# Minibinder design against a Flavobacteriales OmpH family protein

The target was an OmpH family outer membrane protein from unclassified Flavobacteriales.

Target sequence: MANTFYNWTAILILLFLHFKNYFMLKKCFCLFVFFSIYFCEGQKVAYVDSKYILNNIPEFTSAQEEIEDLSKMWEEEIQNLYLEIEKMYKSYKAEKYLLPEKEKKAFEENIIAREQEVREYQKSLFGPDGKLYKKQREKIEPIQEIIYNAIQEYAEKNRYEIIFDKSSELIMLYSNEDLDISNDILDQLGYNY

Starting binder: FLRSPQEASEALWELLEEAEEEADKNGDDIDARLRRLQASRPGVKAVRKQALALLNSSQVPAR

Predicted structure:
């Protein structure tokens, strides 16, 4: 009788402990599943249109205009230098029959030397590492750096992993407009668009 | 794939210099030099426009 009674109480205690453990296991499983949902994050990406951003920065449009105006001024100067040499040729052609052979040769060499000087001057302006390219670096590169730093700061603040440039040589056949952060970059820099 | 604007400009100017050297080797007379000078003047505008086009293609921020 007493052993039967203790056996029933022991069975009830074991059932209670088993049920409690099962319920705790279900709670842990639900929390684990819930936690797993929160840890399943996709890659956070965005893109910018760097040409669009630049075109909404007055300092950039002003710098482009200055560079273009300077290039027009240099072109006109070079055209005038070539006109000067043309006049030298025409003067020589009209007078050469009055000159000794030594003086004819010296005159021709001087005209040819002058042509070379104008060509070297043109190269110093528009050629590799010329004044036009140096002016672009002086005026434009600081603006590009400001945009680059703004993109870096925005990406870090908003936890973007990759930001693409739509204006680059990267081919984007389709892009969701919600991923375009170009206007957010302009807002961060304090520009109207 | 694409060269920097500096490298593209170097290639163009090298070709222009080679063409000038060939003309000098041919020993052109004064009339031929004058005609060549007059014909080269439209090229001054083309050189400016090409230089600006190369600059504009490089205005995307560099990494």
């Amino acid at each position: 009788m007493a052993n039967t009674f203790y056996n029933w109480t022991a069975i009830l205690i074991l059932l209670f402990l088993h049920f409690k453990n099962y319920f705790m296991l279900k709670k842990c499983f639900c929390l684990f599943v819930f936690f797993s949902i929160y840890f399943c994050e996709g890659q956070k990406v965005a893109y910018v249109d760097s040409k669009y951003i630049l075109n909404n920065i007055p300092e950039f449009t002003s710098a482009q205009e200055e560079i273009e105006d300077l290039s027009k001024m240099w072109e006109e100067e070079i055209q005038n230098l070539y006109l000067e040499i043309e006049k030298m040729y025409k003067s020589y052609k009209a007078e050469k029959y009055l000159l000794p052979e030594k003086e004819k040769k010296a005159f021709e060499e001087n005209i040819i030397a002058r042509e070379q000087e104008v060509r070297e001057y043109q190269k110093s302006l528009f050629g590799p590492d010329g004044k036009l390219y140096k002016k672009q670096r002086e005026k434009i590169e600081p603006i590009q750096e400001i945009i680059y730093n703004a993109i870096q700061e925005y990406a870090e603040k908003n936890r973007y992993e990759i930001i693409f440039d739509k204006s680059s040589e990267l081919i984007m056949l389709y892009s969701n407009e919600d991923l375009d952060i170009s206007n957010d970059i302009l807002d961060q820099l304090g520009y109207n668009y | 794939f694409l060269r920097s604007p500096q490298e593209a400009s170097e290639a163009l100017w090298e070709l222009l210099e080679e063409a000038e050297e060939e003309a000098d080797k041919n020993g052109d007379d004064i009339d031929a030099r004058l005609r060549r000078l007059q014909a080269s003047r439209p090229g001054v505008k083309a050189v400016r426009k090409q230089a600006l086009a190369l600059l504009n293609s490089s205005q995307v921020p560099a990494r």

All structures and outcomes here were computed by comparing predicted interfaces, and none was measured.

## Round 1

Four binder residues changed: arginine 33 to glutamine, leucine 34 to isoleucine, arginine 41 to serine and valine 60 to isoleucine. In helix 2, Arg33 had paired with target Glu115, Leu34 lay against Glu86 and Tyr89, and Arg41 engaged Gln79, Tyr82, Leu83 and Glu86. Val60, in the tail, only grazed the target.

The modelled interface deteriorated, leaving the starting design as the baseline. Ile60 reached target Ile147 and Tyr148, but Gln33 and Ser41 made almost no contact, which probably outweighed that addition.

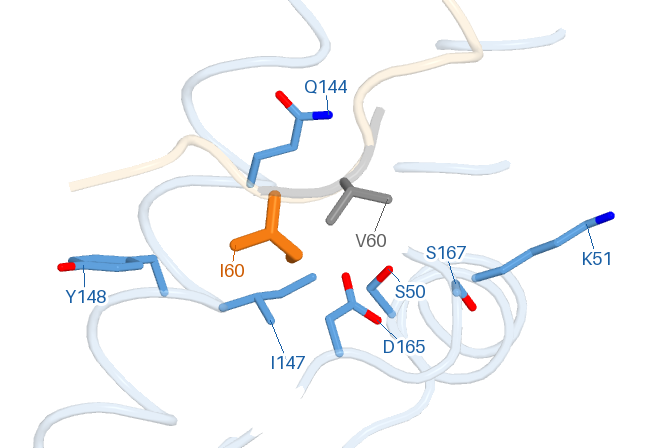
Valine 60 to isoleucine near target Ser50, Ile147 and Tyr148, with the old side chain gray, the new one orange and target residues blue. Only one of the repeated predictions is pictured each time, with dashes for its possible hydrogen bonds; a bond that most other predictions lack is treated as absent in the text.

## Round 2

Valine 60 to phenylalanine altered the loosely placed tail residue alone. The replacement was predicted to be tolerated but was not kept. The ring met target Ser50, Leu54, Gln144 and Ile147, while binder Gln59 lost its hydrogen bond to target Gln64, perhaps an even trade.

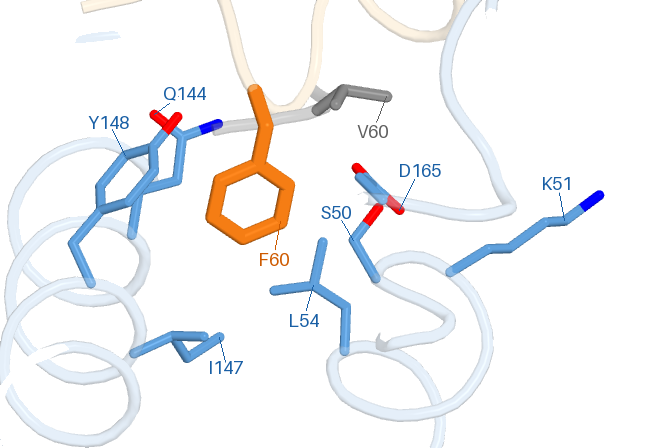
Valine 60 to phenylalanine beside target Ser50, Leu54, Gln144 and Ile147.

## Round 3

This round combined glutamate 10 to phenylalanine, leucine 37 to aspartate, arginine 41 to tyrosine and leucine 54 to valine. Glu10, in helix 1, had touched target Pro128, and Leu54 grazed Tyr133. Leu37 had rested on Tyr82, Ile85, Glu86 and Tyr89, beside Arg41's site.

The set was dropped after a predicted loss. Phe10 and Val54 kept the same partners, but Asp37 and Tyr41 turned to target Arg119, with the aspartate also near the like-charged Glu115. Abandoning the largely nonpolar patch around Ile85 was a plausible cause.

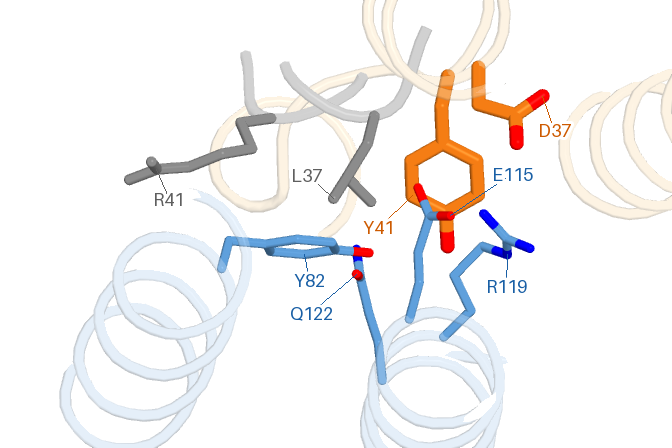
Leucine 37 to aspartate and arginine 41 to tyrosine near target Tyr82, Glu115 and Arg119, with the old binder overlaid on the new pose.

## Round 4

Alanine 51 to serine and leucine 55 to asparagine came late in helix 2, where Ala51 had touched target Phe126 and Leu55 met Leu132, Tyr133 and Gln136. The modelled interface held level, and the baseline stood. New hydrogen bonds, from Ser51 to the Phe126 backbone and Asn55 to Gln136, may have offset losses including the Leu132 contact.

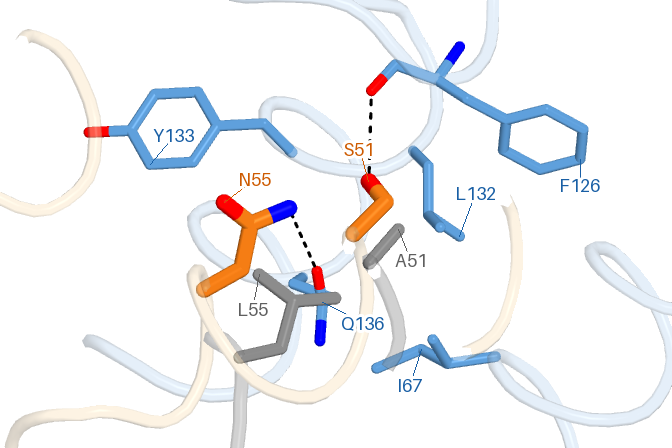
Alanine 51 to serine and leucine 55 to asparagine beside target Phe126, Leu132 and Gln136.

## Round 5

The replacements were aspartate 31 to glutamate, arginine 48 to isoleucine, leucine 55 to proline and serine 58 to proline. Asp31 had paired with target Lys93, while Arg48 hydrogen-bonded to Ser71 and paired with Glu75. Leu55 sat against Tyr133, and Ser58 made little contact.

The combination was predicted to be damaging and was discarded. The binder shifted, both salt bridges vanished, and the prolines settled by target Leu54, Phe60 and Tyr148. Proline disrupts helices, so backbone strain may have compounded the lost charge pairs.

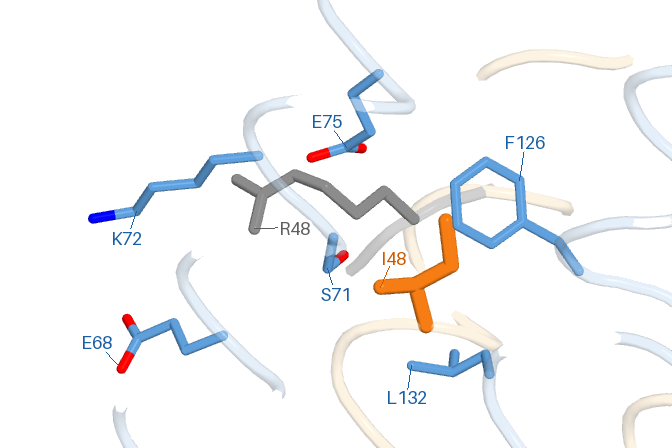
Arginine 48 to isoleucine near target Ser71, Glu75 and Phe126.

## Round 6

Phenylalanine 1 to methionine changed a terminal residue with no stable target partner. The prediction was essentially unchanged, as was the baseline. Methionine found no partner either, suggesting this position lay outside the interface.

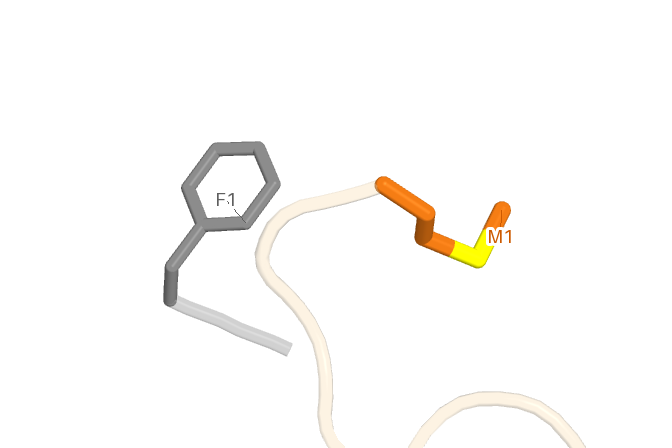
Phenylalanine 1 to methionine, with the old binder overlaid and no target residue nearby.

## Round 7

Glutamate 10 to arginine accompanied glutamine 59 to phenylalanine. Glu10 had touched target Pro128, and Gln59, in the tail, met Phe60, Gln64 and Gln144. The pair was predicted to be neutral and was not retained. Arg10 added a salt bridge to target Asp129, while Phe59 exchanged hydrogen bonds for packing on Ser50, Gln144 and Tyr148. The effects may have cancelled.

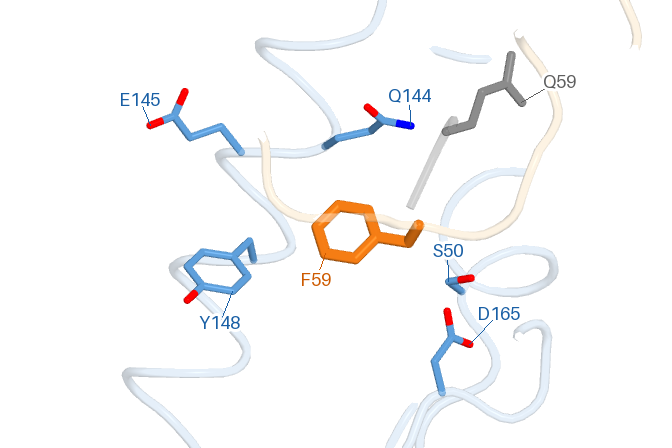
Glutamine 59 to phenylalanine near target Ser50, Gln144 and Tyr148, with the old binder overlaid.

## Round 8

Leucine 54 to tyrosine and valine 60 to alanine replaced residues that only brushed the target, around Tyr133 and Gln144 respectively. With no predicted gain or loss, the baseline remained. Tyr54 leaned on Tyr133 and the Ala60 backbone hydrogen-bonded to Gln144, apparently peripheral additions.

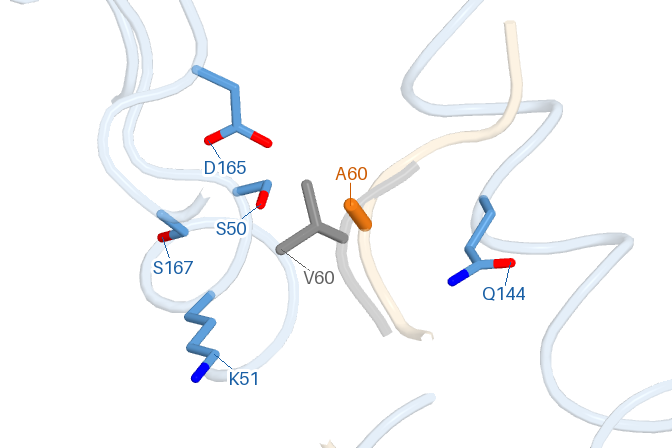
Valine 60 to alanine near target Ser50 and Gln144.

## Round 9

Leucine 2 to isoleucine altered an N-terminal residue lying against target Glu169. It was predicted to be tolerated and went no further. Isoleucine lost that contact, which therefore seemed dispensable.

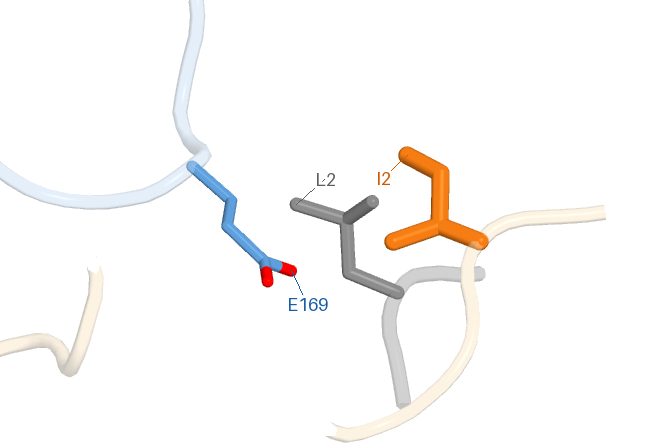
Leucine 2 to isoleucine near target Glu169.

## Round 10

Lysine 45 to isoleucine changed a helix 2 residue that formed a salt bridge with target Glu75. The modelled interface deteriorated, so lysine stayed. Isoleucine still touched Glu75 but could not complement its charge, and binder Arg41 lost contacts with target Gln79 and Tyr82. This single replacement suggested that the charge pair helped seat the helix.

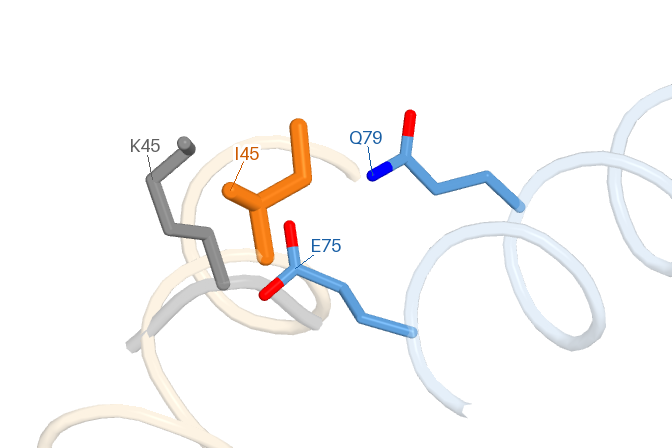
Lysine 45 to isoleucine beside target Glu75 and Gln79.

## Round 11

Glutamate 10 to tyrosine and leucine 52 to phenylalanine replaced residues touching target Pro128 and Ser71 respectively. A predicted loss followed, and neither was kept. Tyr10 hydrogen-bonded to target Asp129, and Phe52 reached Ile67, Glu68 and Leu132. Binder Val47 left target Phe126, possibly through crowding, but the contacts offered no clear explanation.

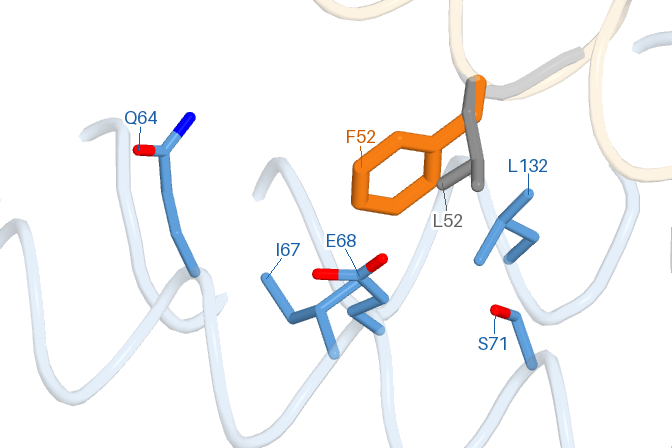
Leucine 52 to phenylalanine among target Ile67, Glu68, Ser71 and Leu132.

## Round 12

Leucine 37 to histidine and arginine 48 to histidine changed the residues facing target Ile85 and Glu75. The pair was predicted to be damaging, and the baseline stood. His37 kept leucine's partners, whereas His48 hydrogen-bonded to target Gln122 but lost the Ser71 bond and Glu75 salt bridge. Binder Arg41 also lost its pairing with target Glu86. Shorter and mostly uncharged, histidine probably substituted poorly for arginine.

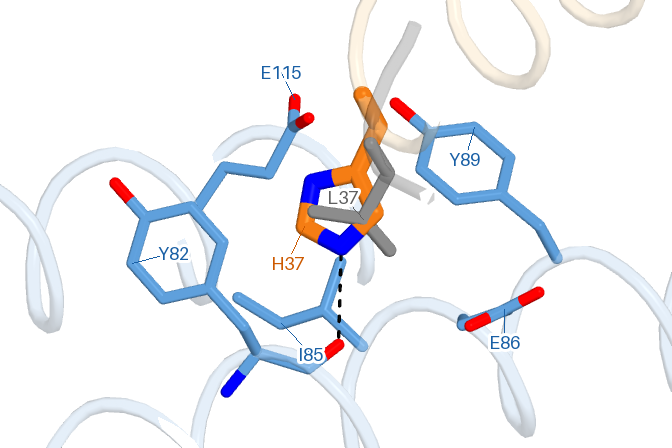
Leucine 37 to histidine against target Tyr82, Ile85, Glu86 and Tyr89.

## Round 13

Both helices changed, through glutamine 6 to leucine, glutamate 20 to tyrosine, serine 40 to asparagine and arginine 41 to valine. Gln6 had met target Pro128 and Asp129, and Glu20 paired with Arg119 close to the like-charged Glu115. Ser40 had no stable partner, while Arg41 spanned Gln79 to Glu86.

The modelled interface improved, and all four entered the baseline. Leu6 rested on Pro128, Tyr20 on Arg119 and Asn40 on Tyr82, while binder Asp24 took over the Arg119 salt bridge. Unlike serine or tyrosine, Val41 retained Gln79 and Leu83. Nonpolar packing and reduced repulsion may both have helped, though no replacement was isolated.

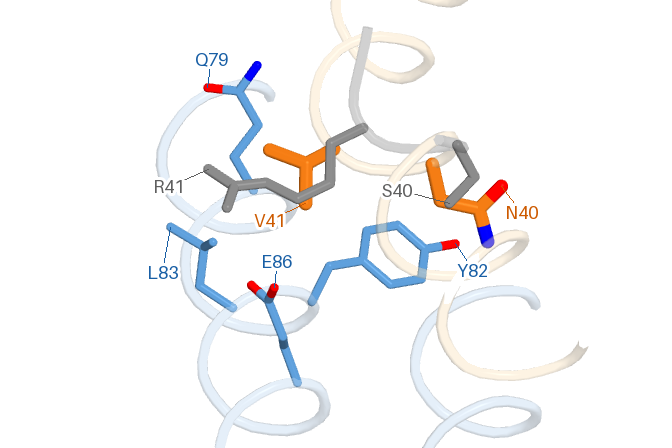
Arginine 41 to valine and serine 40 to asparagine beside target Gln79, Tyr82 and Leu83.

## Round 14

Serine 9 to leucine changed a helix 1 residue touching target Tyr133. It was predicted to be advantageous and was carried forward. Leucine reached target Gly127 and Pro128 as well, and binder Pro5 and Leu6 gained contact with Tyr133. The larger nonpolar side chain probably filled space between the target's loop and that ring.

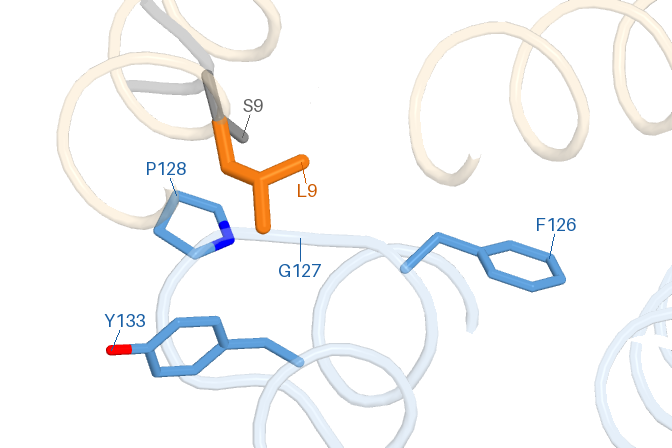
Serine 9 to leucine among target Gly127, Pro128 and Tyr133.

## Round 15

Glutamine 59 to isoleucine altered a tail residue then contacting target Phe60, Ile140 and Gln144. The modelled interface was little changed, and glutamine stayed. Isoleucine moved to target Ser50 and Leu54, again suggesting that the tail had interchangeable resting places.

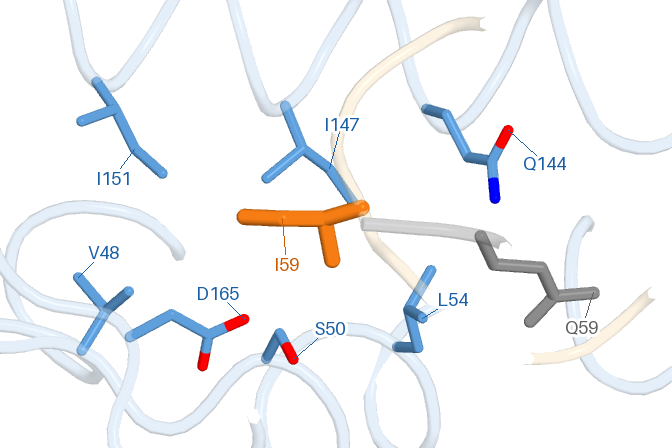
Glutamine 59 to isoleucine near target Ser50, Leu54 and Gln144, with the old binder overlaid.

## Round 16

Leucine 16 to valine accompanied isoleucine 30 to glutamate. Leu16 had no stable target contact, while Ile30, early in helix 2, lay against target Tyr89, Tyr92, Lys93 and Glu108.

A predicted gain brought both into the baseline. Glu30 paired with target Lys96, and binder Asn40 hydrogen-bonded to target Glu115, although binder Leu37 lost some packing. An acid plausibly suited this lysine-rich stretch, but an indirect effect from Val16, still without a partner, could not be excluded.

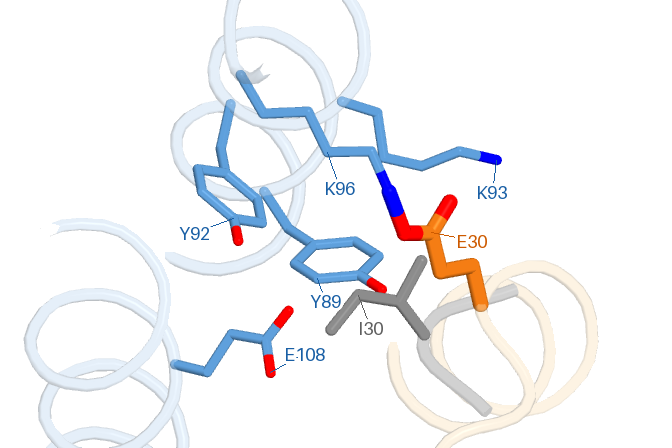
Isoleucine 30 to glutamate near target Tyr89, Lys93 and Lys96.

## Round 17

The replacements were leucine 6 to valine, glutamine 38 to tryptophan, leucine 55 to glutamine and arginine 63 to glutamine. Leu6 had covered target Pro128, Asp129 and Tyr133, and Gln38 hydrogen-bonded to Glu86. Leu55 met Leu132, Tyr133 and Gln136, while Arg63 grazed Tyr148.

The modelled interface deteriorated sharply, and the set was rejected. Val6 retained only Tyr133, Trp38 lost the hydrogen bond, and binder Lys45 lost its salt bridge to target Glu75. Gln55 and Gln63 kept their partners. The losses probably accumulated, with no single culprit identifiable.

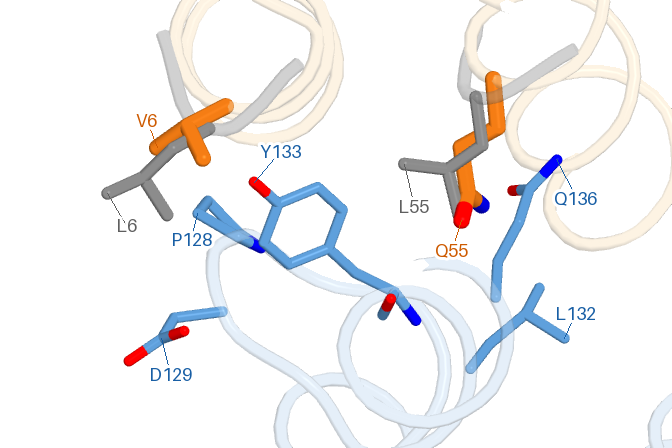
Leucine 55 to glutamine and leucine 6 to valine around target Pro128, Leu132 and Tyr133.

## The resulting design

The best design combined the replacements from rounds 13, 14 and 16. Its interface was confidently modelled and showed a large predicted gain over the start.

Final binder: FLRSPLEALEALWELVEEAYEEADKNGDDEDARLRRLQANVPGVKAVRKQALALLNSSQVPAR

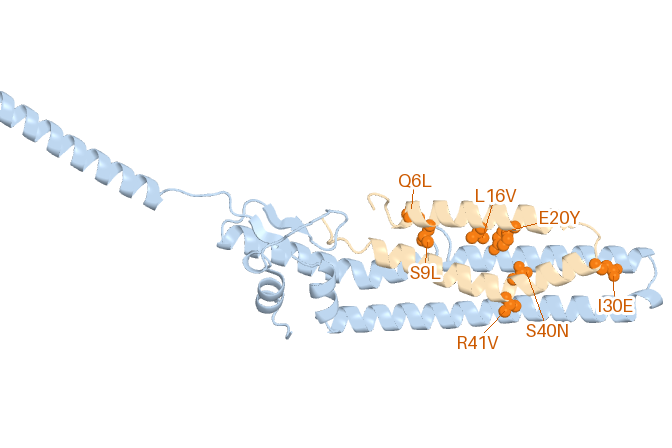
The final complex, with the target pale blue, the binder pale orange and side chains differing from the start as orange spheres.

## What the predictions favored

On helix 1, the predictions favored nonpolar side chains against the target surface from Phe126 to Tyr133. Binder Leu9 had the clearest support, flanked by Leu6 and the untested Trp13.

On helix 2, they favored positive charge facing target Glu75, from Lys45 and probably Arg48. With evidence only from combined replacements, they also favored Leu37 against target Ile85 and Tyr89, a residue such as Val41 that stayed on Gln79 and Leu83, and acids at binder positions 30 and 31 facing target Lys96 and Lys93.

Changes to avoid, by the same predictions, were removing the charges opposite Glu75 and, less certainly, putting polar residues at position 37, a bulky ring at 52 or prolines late in helix 2. Replacements at binder positions 1, 2, 59 and 60 brought no predicted gain, even when they added contacts.